The target is a Nudix hydrolase domain-containing protein, possibly just one domain of it: MTMLYKKKVHAYITREKEGVMQLLVFKHRDIREAGIQVPGGTVYEGETLEAAILREVQEESGLRHFCIERFLSDYIIYMKEKKEYQKRHFFHISLLTDVKDTWEHIVSAGEEDKGLVFCYEWIDINKCPELAGKQGEFLHLLEDVYVK

The starting binder was a nanobody (VHH): QVQLVETGGGLVQPGGSLRLSCTASGFTFSMFDMNWVRQAPGKGLEWLSGIFSGGYYTYYADSVKGRFTISRDNAKNTLYLQMNSLQPDDTAVYFCAKNEYEGPPSRDIDELDIWGQGTQVTVSS

The two are predicted to dock like this:
Amino acid sequence: MTMLYKKKVHAYITREKEGVMQLLVFKHRDIREAGIQVPGGTVYEGETLEAAILREVQEESGLRHFCIERFLSDYIIYMKEKKEYQKRHFFHISLLTDVKDTWEHIVSAGEEDKGLVFCYEWIDINKCPELAGKQGEFLHLLEDVYVK
Amino acid sequence: QVQLVETGGGLVQPGGSLRLSCTASGFTFSMFDMNWVRQAPGKGLEWLSGIFSGGYYTYYADSVKGRFTISRDNAKNTLYLQMNSLQPDDTAVYFCAKNEYEGPPSRDIDELDIWGQGTQVTVSS
């Protein structure tokens, strides 16, 4: 008996600024109830997890110069509204260039997100609010690069 | 020593063409978005065109769209501006400049941190 699930990827994108480790998060400009999120999305058929996270970060944030530091962990969750199981895979991503403190990005691709505006900002990872949809589940795995 | 050096300016008749070059040194050119900006005599700075670090996305001011083409060769650390159908109003000092931060397309010259010395283009009968 094989459980069917959709593969998802999510990115913890970090930087250090003035001695503080920061996490990149976004809010929907026009859908306030969506909460605070990290970039991510669906893995396409035939796509590796690594290819998917690199693609999703670019599509959802517009970032162009970054790399995967490591795979962190995954979990399976049942999505009641969609009547599906999802396996969500989390990656630590670092930047290769300096990036603005805030920006808006109009998502140009994707089945459900095209045309949405994502508002990006950086938050102190030690003061991170609860992320939507249990997206913060593995932030604690970044503790070996900062002090609690 | 971060440096941008423009070449290729000169005197040209109306309707003529010129190709400007900008050679970069002291930084990893292929990781940064680049721009052309000009300053006509007695005028302020006018942003003309930008290109993303990979070279695949370009954008232009309305005043030059269709006449000017920005391009880059990351292997040679060189940015280019092909200028066609030049008119006397195109007379200016032309600068190349680097975006300080990675971000979405922007026409804001305040986001440019490193500038070349400029090259003079004169369009005159």
């Amino acid at each position: 008996m094989t459980m069917l699930y959709k593969k998802k990827v999510h990115a913890y994108i970090t930087r250090e600024k003035e001695g503080v480790m920061q996490l990149l998060v976004f809010k929907h400009r026009d859908i306030r109830e969506a909460g605070i999120q990290v970039p991510g999305g669906t893995v396409y058929e035939g796509e590796t997890l690594e290819a998917a996270i690199l693609r999703e970060v670019q599509e959802e944030s517009g970032l162009r110069h970054f790399c995967i530091e490591r795979f962190l962990s995954d979990y399976i969750i049942y999505m009641k509204e969609k009547k599906e199981y999802q396996k969500r895979h989390f990656f630590h991503i670092s930047l290769l260039t300096d990036v603005k403190d805030t920006w808006e990005h109009i998502v140009s691709a994707g089945e459900e997100d095209k045309g949405l505006v994502f508002c990006y900002e950086w938050i102190d990872i030690n003061k991170c609010p609860e992320l939507a949809g249990k997206q913060g589940e593995f932030l604690h795995l970044l503790e070996d690069v900062y002090v609690k | 020593q971060v440096q941008l050096v423009e070449t290729g300016g000169g005197l040209v008749q109306p309707g003529g063409s010129l190709r400007l070059s900008c050679t970069a040194s002291g930084f990893t050119f292929s990781m940064f978005d680049m721009n052309w900006v000009r300053q006509a005599p007695g005028k302020g700075l006018e942003w003309l065109s930008g290109i993303f670090s990979g070279g695949y996305y370009t954008y232009y001011a309305d005043s030059v769209k269709g006449r000017f083409t920005i391009s880059r060769d990351n292997a040679k650390n060189t940015l280019y501006l092909q200028m066609n159908s030049l008119q006397p109003d195109d007379t200016a000092v032309y600068f190349c400049a680097k975006n300080e931060y990675e971000g979405p397309p922007s026409r804001d010259i305040d986001e440019l941190d490193i500038w070349g010395q400029g090259t003079q283009v004169t369009v005159s009968s």

Residues are numbered sequentially along each chain, not by an antibody scheme. The site consisted mainly of two target loops, G62 to H65 and L96 to K100, bordered by helical S61 and a strand from W103 to H105. Target R64 met binder D33, F52, E102 and G103, while target H65 met binder M31 and S53. The binder's CDR3 loop also reached target K100 through Y101 and E111, and target W103 through P104. All structures and binding outcomes here were computational predictions, and none was measured.

The first variant, E102D, gave a large predicted gain over the start. In CDR3, the shorter aspartate kept the salt bridge to target R64 and the hydrogen bonds to the R64 and D98 backbones. It gave up a hydrogen bond to target T97 but now lay against H65 and bonded to its backbone. Binder P104 and E111 also gained packing, suggesting that a shorter acid let the loop settle closer. This variant became the template.

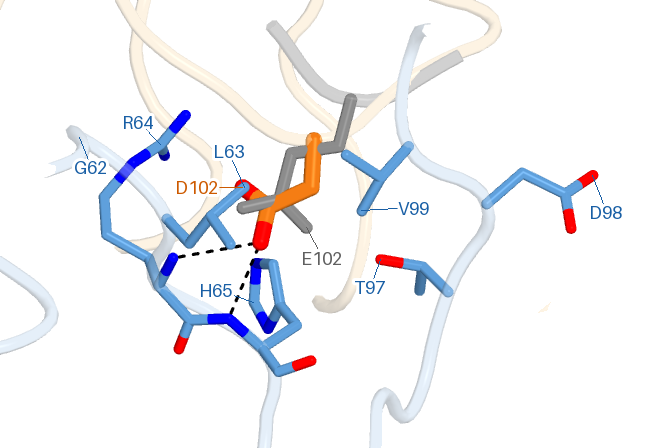
E102D is shown near target R64, H65, T97 and D98, with the old side chain gray, the new one orange and target residues blue. These views use one predicted model apiece and draw its polar contacts as dashes; only those that persist from model to model count as bonds in the text.

M31F/S53L was inferior to the template by the score. M31 in CDR1 had rested against target H65, L96 and T97, and S53 in CDR2 had hydrogen-bonded to H65. The nanobody now docked differently, with F31 against target K127, C128 and P129, and L53 against I36, I123 and P129. These contacts apparently compensated poorly for the original ones.

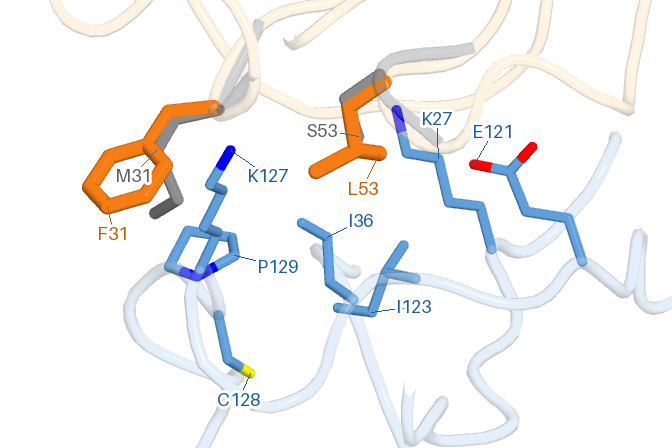
M31F/S53L is shown near target I36, I123 and K127 to P129, with the old binder laid onto the new pose.

S53A was predicted to bind far more weakly, and the nanobody could not be placed reliably. Alanine removes only the hydroxyl that bonded to target H65, which suggests that this small polar contact mattered greatly.

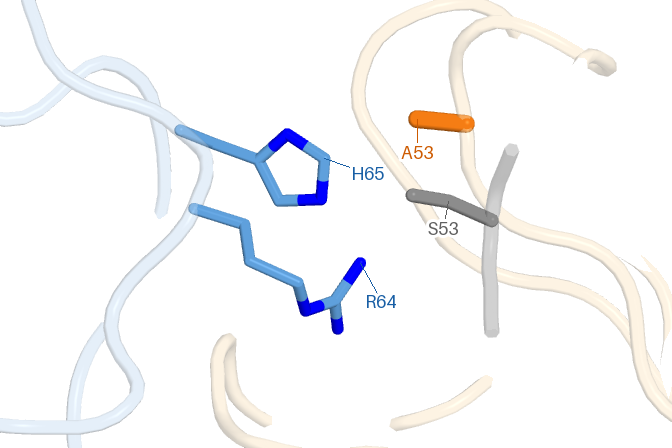
S53A is shown beside target R64 and H65.

Y101K/E111Q brought a large predicted loss, leaving no dependable model of the complex. Binder Y101 had covered target D98, V99 and K100, and E111 had formed a salt bridge with K100. Adding a positive charge and removing a negative one near that lysine was plausibly unfavorable, though the two effects could not be separated.

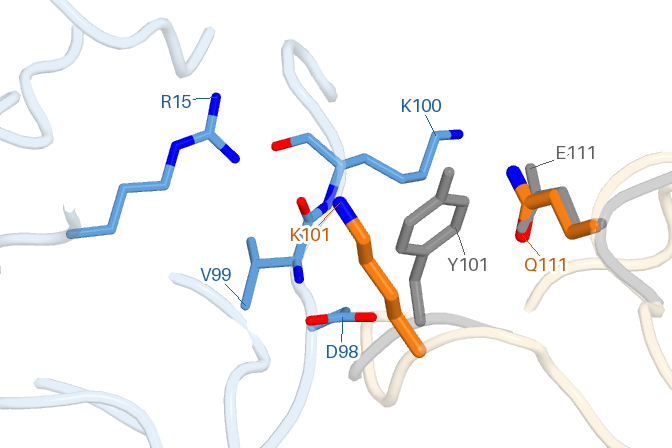
Y101K/E111Q is overlaid on the earlier pose near target D98, V99 and K100.

With M31I, the nanobody was expected to be a much weaker binder, and its position became uncertain. Besides its side-chain packing, M31 had made a backbone hydrogen bond to target H65. Isoleucine is also hydrophobic, but it branches near the backbone and may not fit where flexible methionine did.

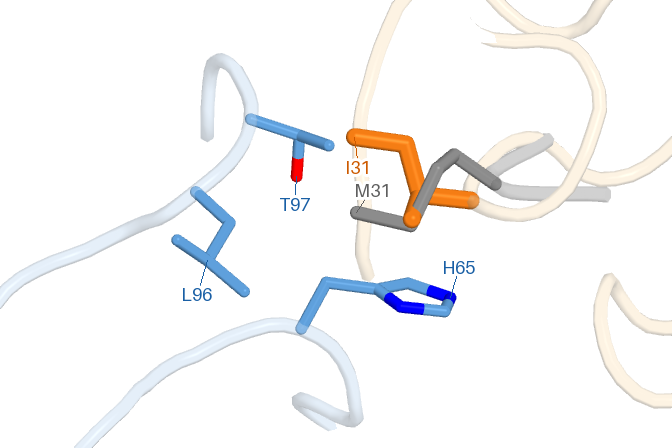
M31I is shown with target H65, L96 and T97.

M31F/D102S was far inferior by the score and yielded no trustworthy placement. Serine cannot reproduce the aspartate's salt bridge to target R64, and a rigid ring may suit the H65, L96 and T97 surface less well than methionine. Either change could have been responsible.

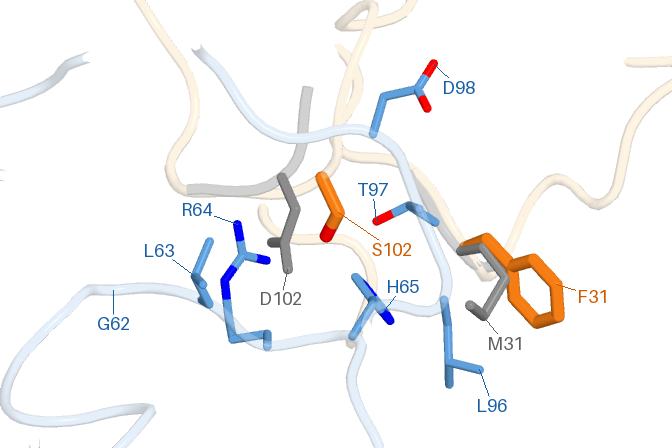
M31F/D102S is overlaid on the earlier pose near target R64, H65, L96 and T97.

A large predicted loss followed P104A, with no reliable binding geometry. This CDR3 proline had nestled against target G62, W103 and H105. Alanine offers less surface and frees the backbone, so both packing and loop shape may have suffered.

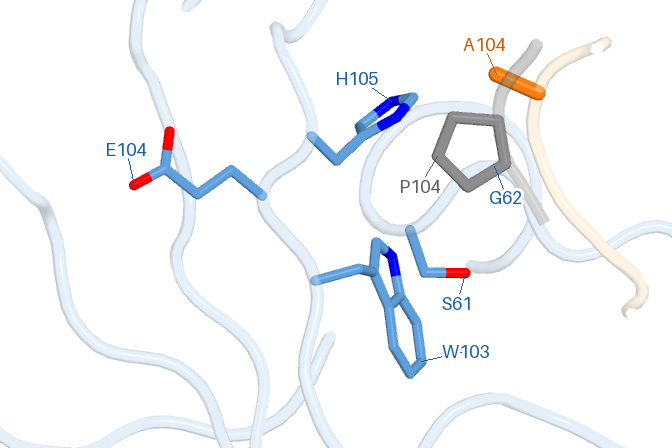
P104A is shown near target G62, W103 and H105.

D102R was predicted to bind much more weakly, and no convincing complex emerged. The aspartate had paired with target R64 and bonded to the R64 and H65 backbones. A long, positive arginine would probably repel R64 and could not accept those hydrogen bonds.

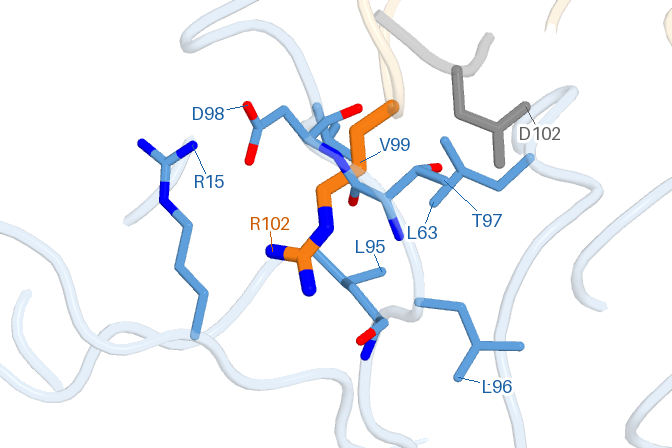
D102R is overlaid on the earlier pose near target R15, L63 and L95 to V99.

E100Q was superior by the score. This CDR3 position only grazed target D98, both before and after, so the contacts did not explain the gain. Removing a negative charge near an aspartate may have eased repulsion. The template now carried E100Q/E102D.

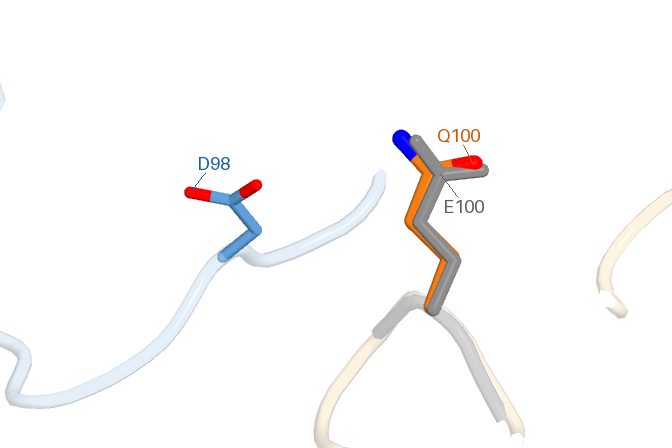
E100Q is shown beside target D98.

Against that template, F52T/Y101I produced a large predicted loss and could not be docked with confidence. F52 in CDR2 had leaned on target R64, and Y101 on D98 to K100. Flat aromatic rings pack well against long arginine and lysine side chains, and the smaller, branched replacements may have lacked that surface. Neither substitution was tested alone.

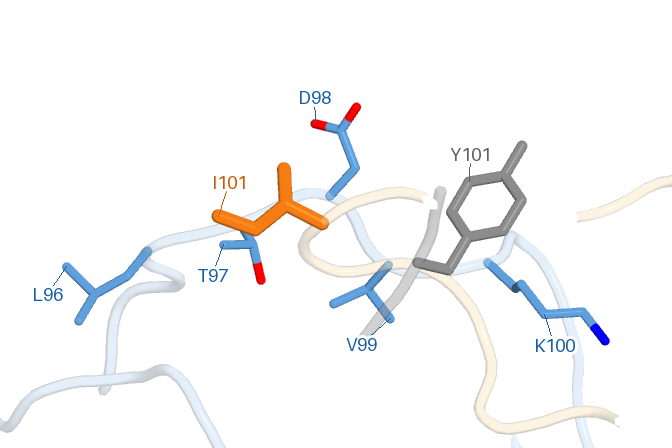
Y101I is overlaid on the earlier pose near target L96 to K100.

S53F was expected to be a far weaker binder, with its placement unresolved. Phenylalanine adds bulk but cannot replace the serine's hydrogen bond to target H65, again pointing to the hydroxyl.

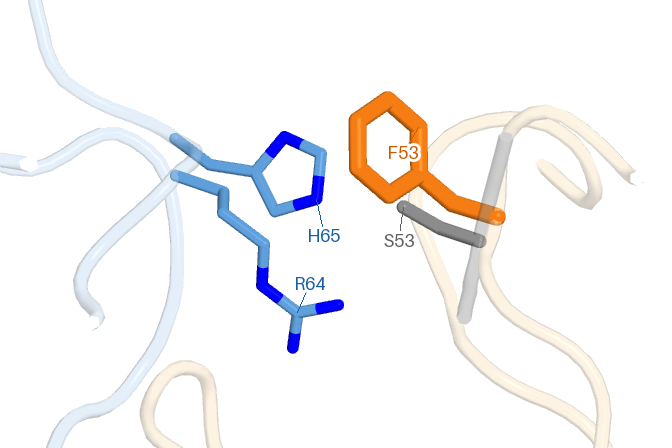
S53F is shown beside target R64 and H65.

S53W/G103Y was far inferior by the score, although it stayed at the site. W53 packed against target R64 and H65 in place of the serine's hydrogen bond. Binder G103 had bonded through its backbone to target R64, whereas Y103 lay against G62, L63, R64 and W103 and bonded to H105 and the K100 backbone. Binder D102 gained hydrogen bonds too. However, binder M31 lost its bond to target H65, F32 its packing on T97, and F52 its packing on R64. The bulky rings seem to have made new contacts at the expense of more useful ones.

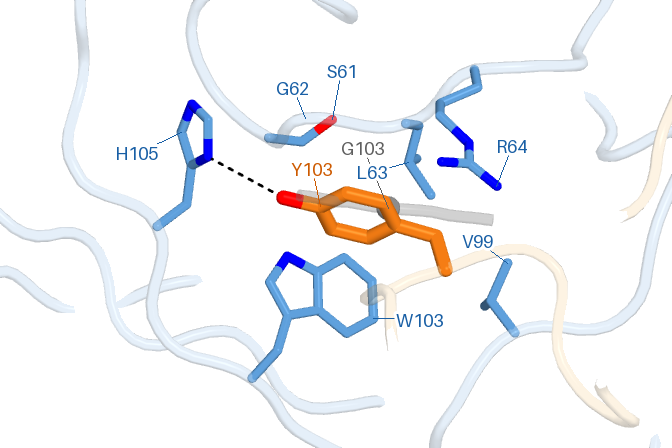
G103Y is shown among target G62, L63, R64, W103 and H105.

For S53Y/Y101R, the predicted loss was large and the bound arrangement unclear. Tyrosine holds its hydroxyl much farther out than the serine that bonded to target H65, while arginine put a positive charge where a ring had met target K100. Both may have contributed.

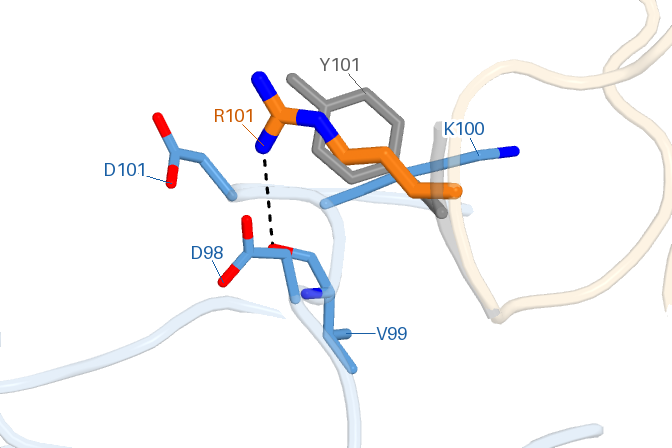
Y101R is shown near target D98, V99, K100 and D101.

S30Y/Y101L was predicted to bind far more weakly and gave no credible pose. S30 in CDR1 had only brushed target H65, whereas Y101 had packed along D98 to K100. Losing that ring is a plausible cause, but the added bulk at binder position 30 could not be excluded.

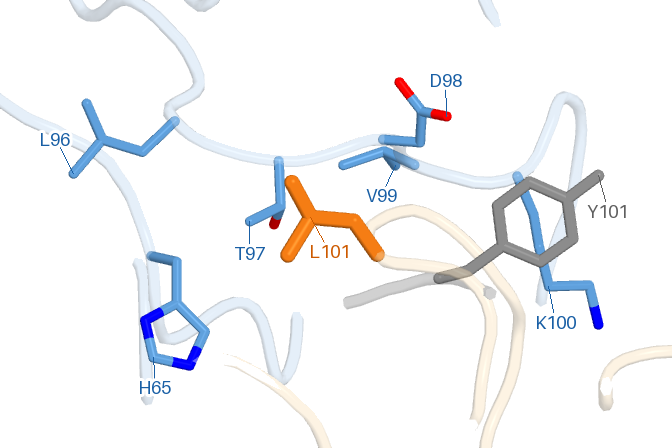
Y101L is overlaid on the earlier pose near target H65 and L96 to K100.

S53L alone gave a large predicted loss, without a settled orientation. Like alanine and phenylalanine, leucine has no side-chain group to hydrogen-bond with target H65, and hydrophobic surface was apparently no substitute.

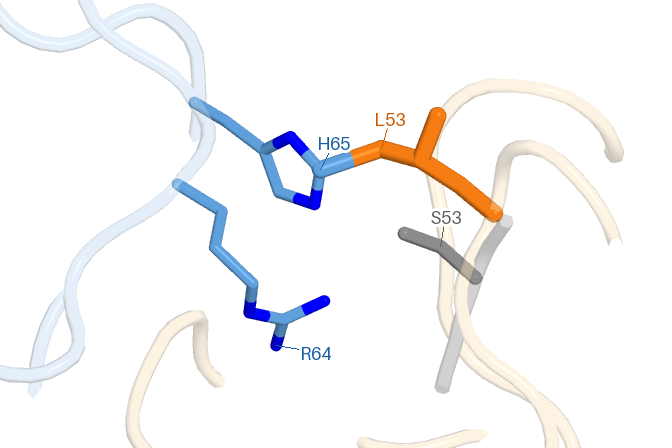
S53L is shown beside target R64 and H65.

S53L/P104L was expected to be a much weaker binder, and its contacts could not be modelled reliably. It removed both the hydroxyl serving target H65 and the proline facing W103 and H105. Since S53L alone already carried a large penalty, this said little about leucine at binder position 104.

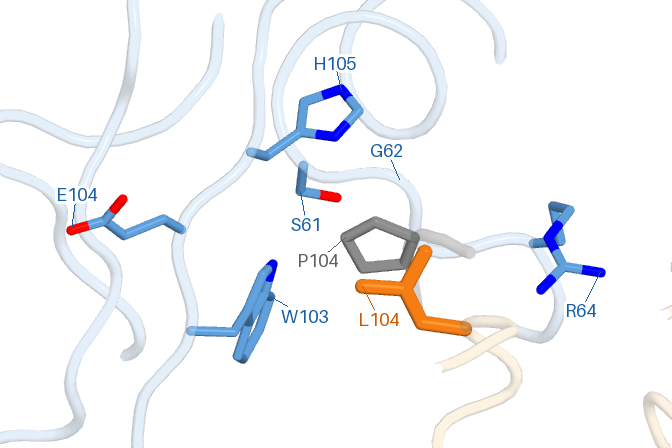
P104L is overlaid on the earlier pose near target G62, W103 and H105.

D102E/E111D was far inferior by the score, with no secure placement. Both charges were preserved, but the acid facing target R64 grew longer and the one facing K100 shorter. Undoing the favorable E102D substitution was the likeliest cause, although this pair did not isolate it.

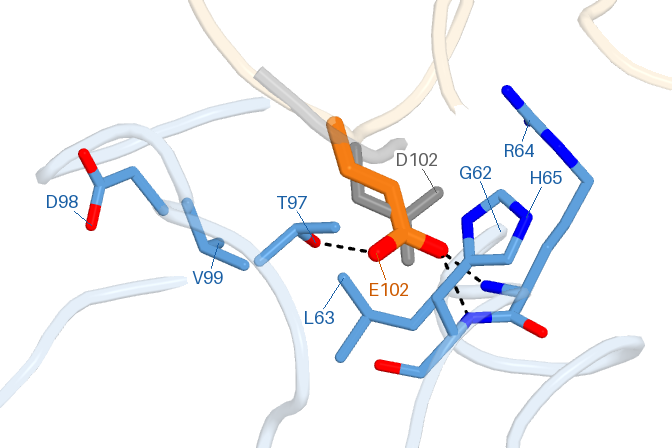
D102E is shown near target R64, H65, T97 and D98.

Y56G/E111D was predicted to bind more tightly and became the template. D111 kept the glutamate's packing and salt bridge with target K100, and CDR2 position 56 made no consistent target contact as either residue. The contacts therefore did not explain the gain, and neither substitution could take sole credit. Aspartate was evidently tolerated at 111 here, supporting D102E as the cause of the preceding loss.

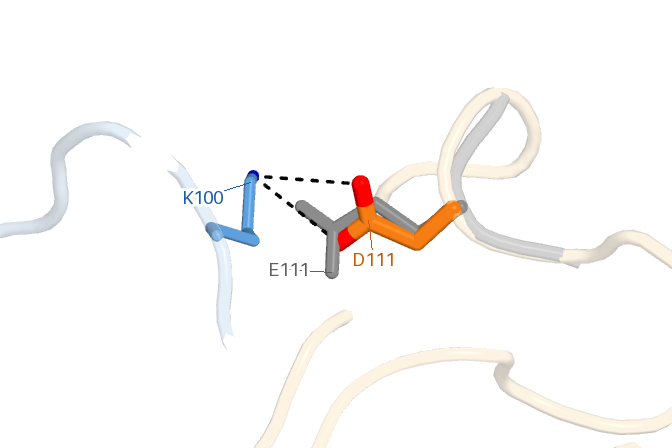
E111D is shown beside target K100.

The best design overall carried Y56G/E100Q/E102D/E111D, had a confidently modelled interface and was predicted to bind far more tightly than the start: QVQLVETGGGLVQPGGSLRLSCTASGFTFSMFDMNWVRQAPGKGLEWLSGIFSGGGYTYYADSVKGRFTISRDNAKNTLYLQMNSLQPDDTAVYFCAKNQYDGPPSRDIDDLDIWGQGTQVTVSS

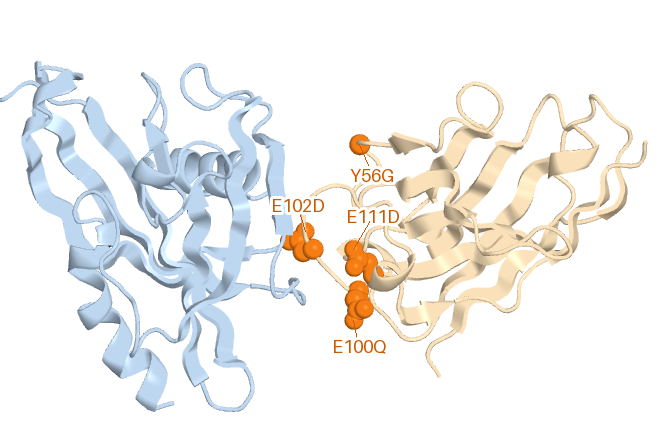
The whole final complex is shown with the target pale blue, the binder pale orange and the side chains that differ from the start as orange spheres.

For this target, the predictions favor a binder that surrounds R64 and H65 while also holding the L96 to K100 loop. The clearest preference is for a short acid at binder position 102, pairing with target R64 and bonding to the loop backbone, supported by binder D33, F52 and G103. They also favor a small hydroxyl at binder 53 for target H65, flexible methionine at 31 against H65, L96 and T97, and proline at 104 against W103 and H105.

Paired substitutions suggest, less firmly, keeping aromatic rings at binder 52 and 101, glycine at 103, and an acid at 111 for target K100. Neutral glutamine is preferred to glutamate at binder 100, and glycine at 56 is favored together with aspartate at 111. The changes to avoid in the binder are a longer or positive side chain at 102, hydrophobic or bulky replacements at 53, branching at 31, and probably positive charge facing target K100.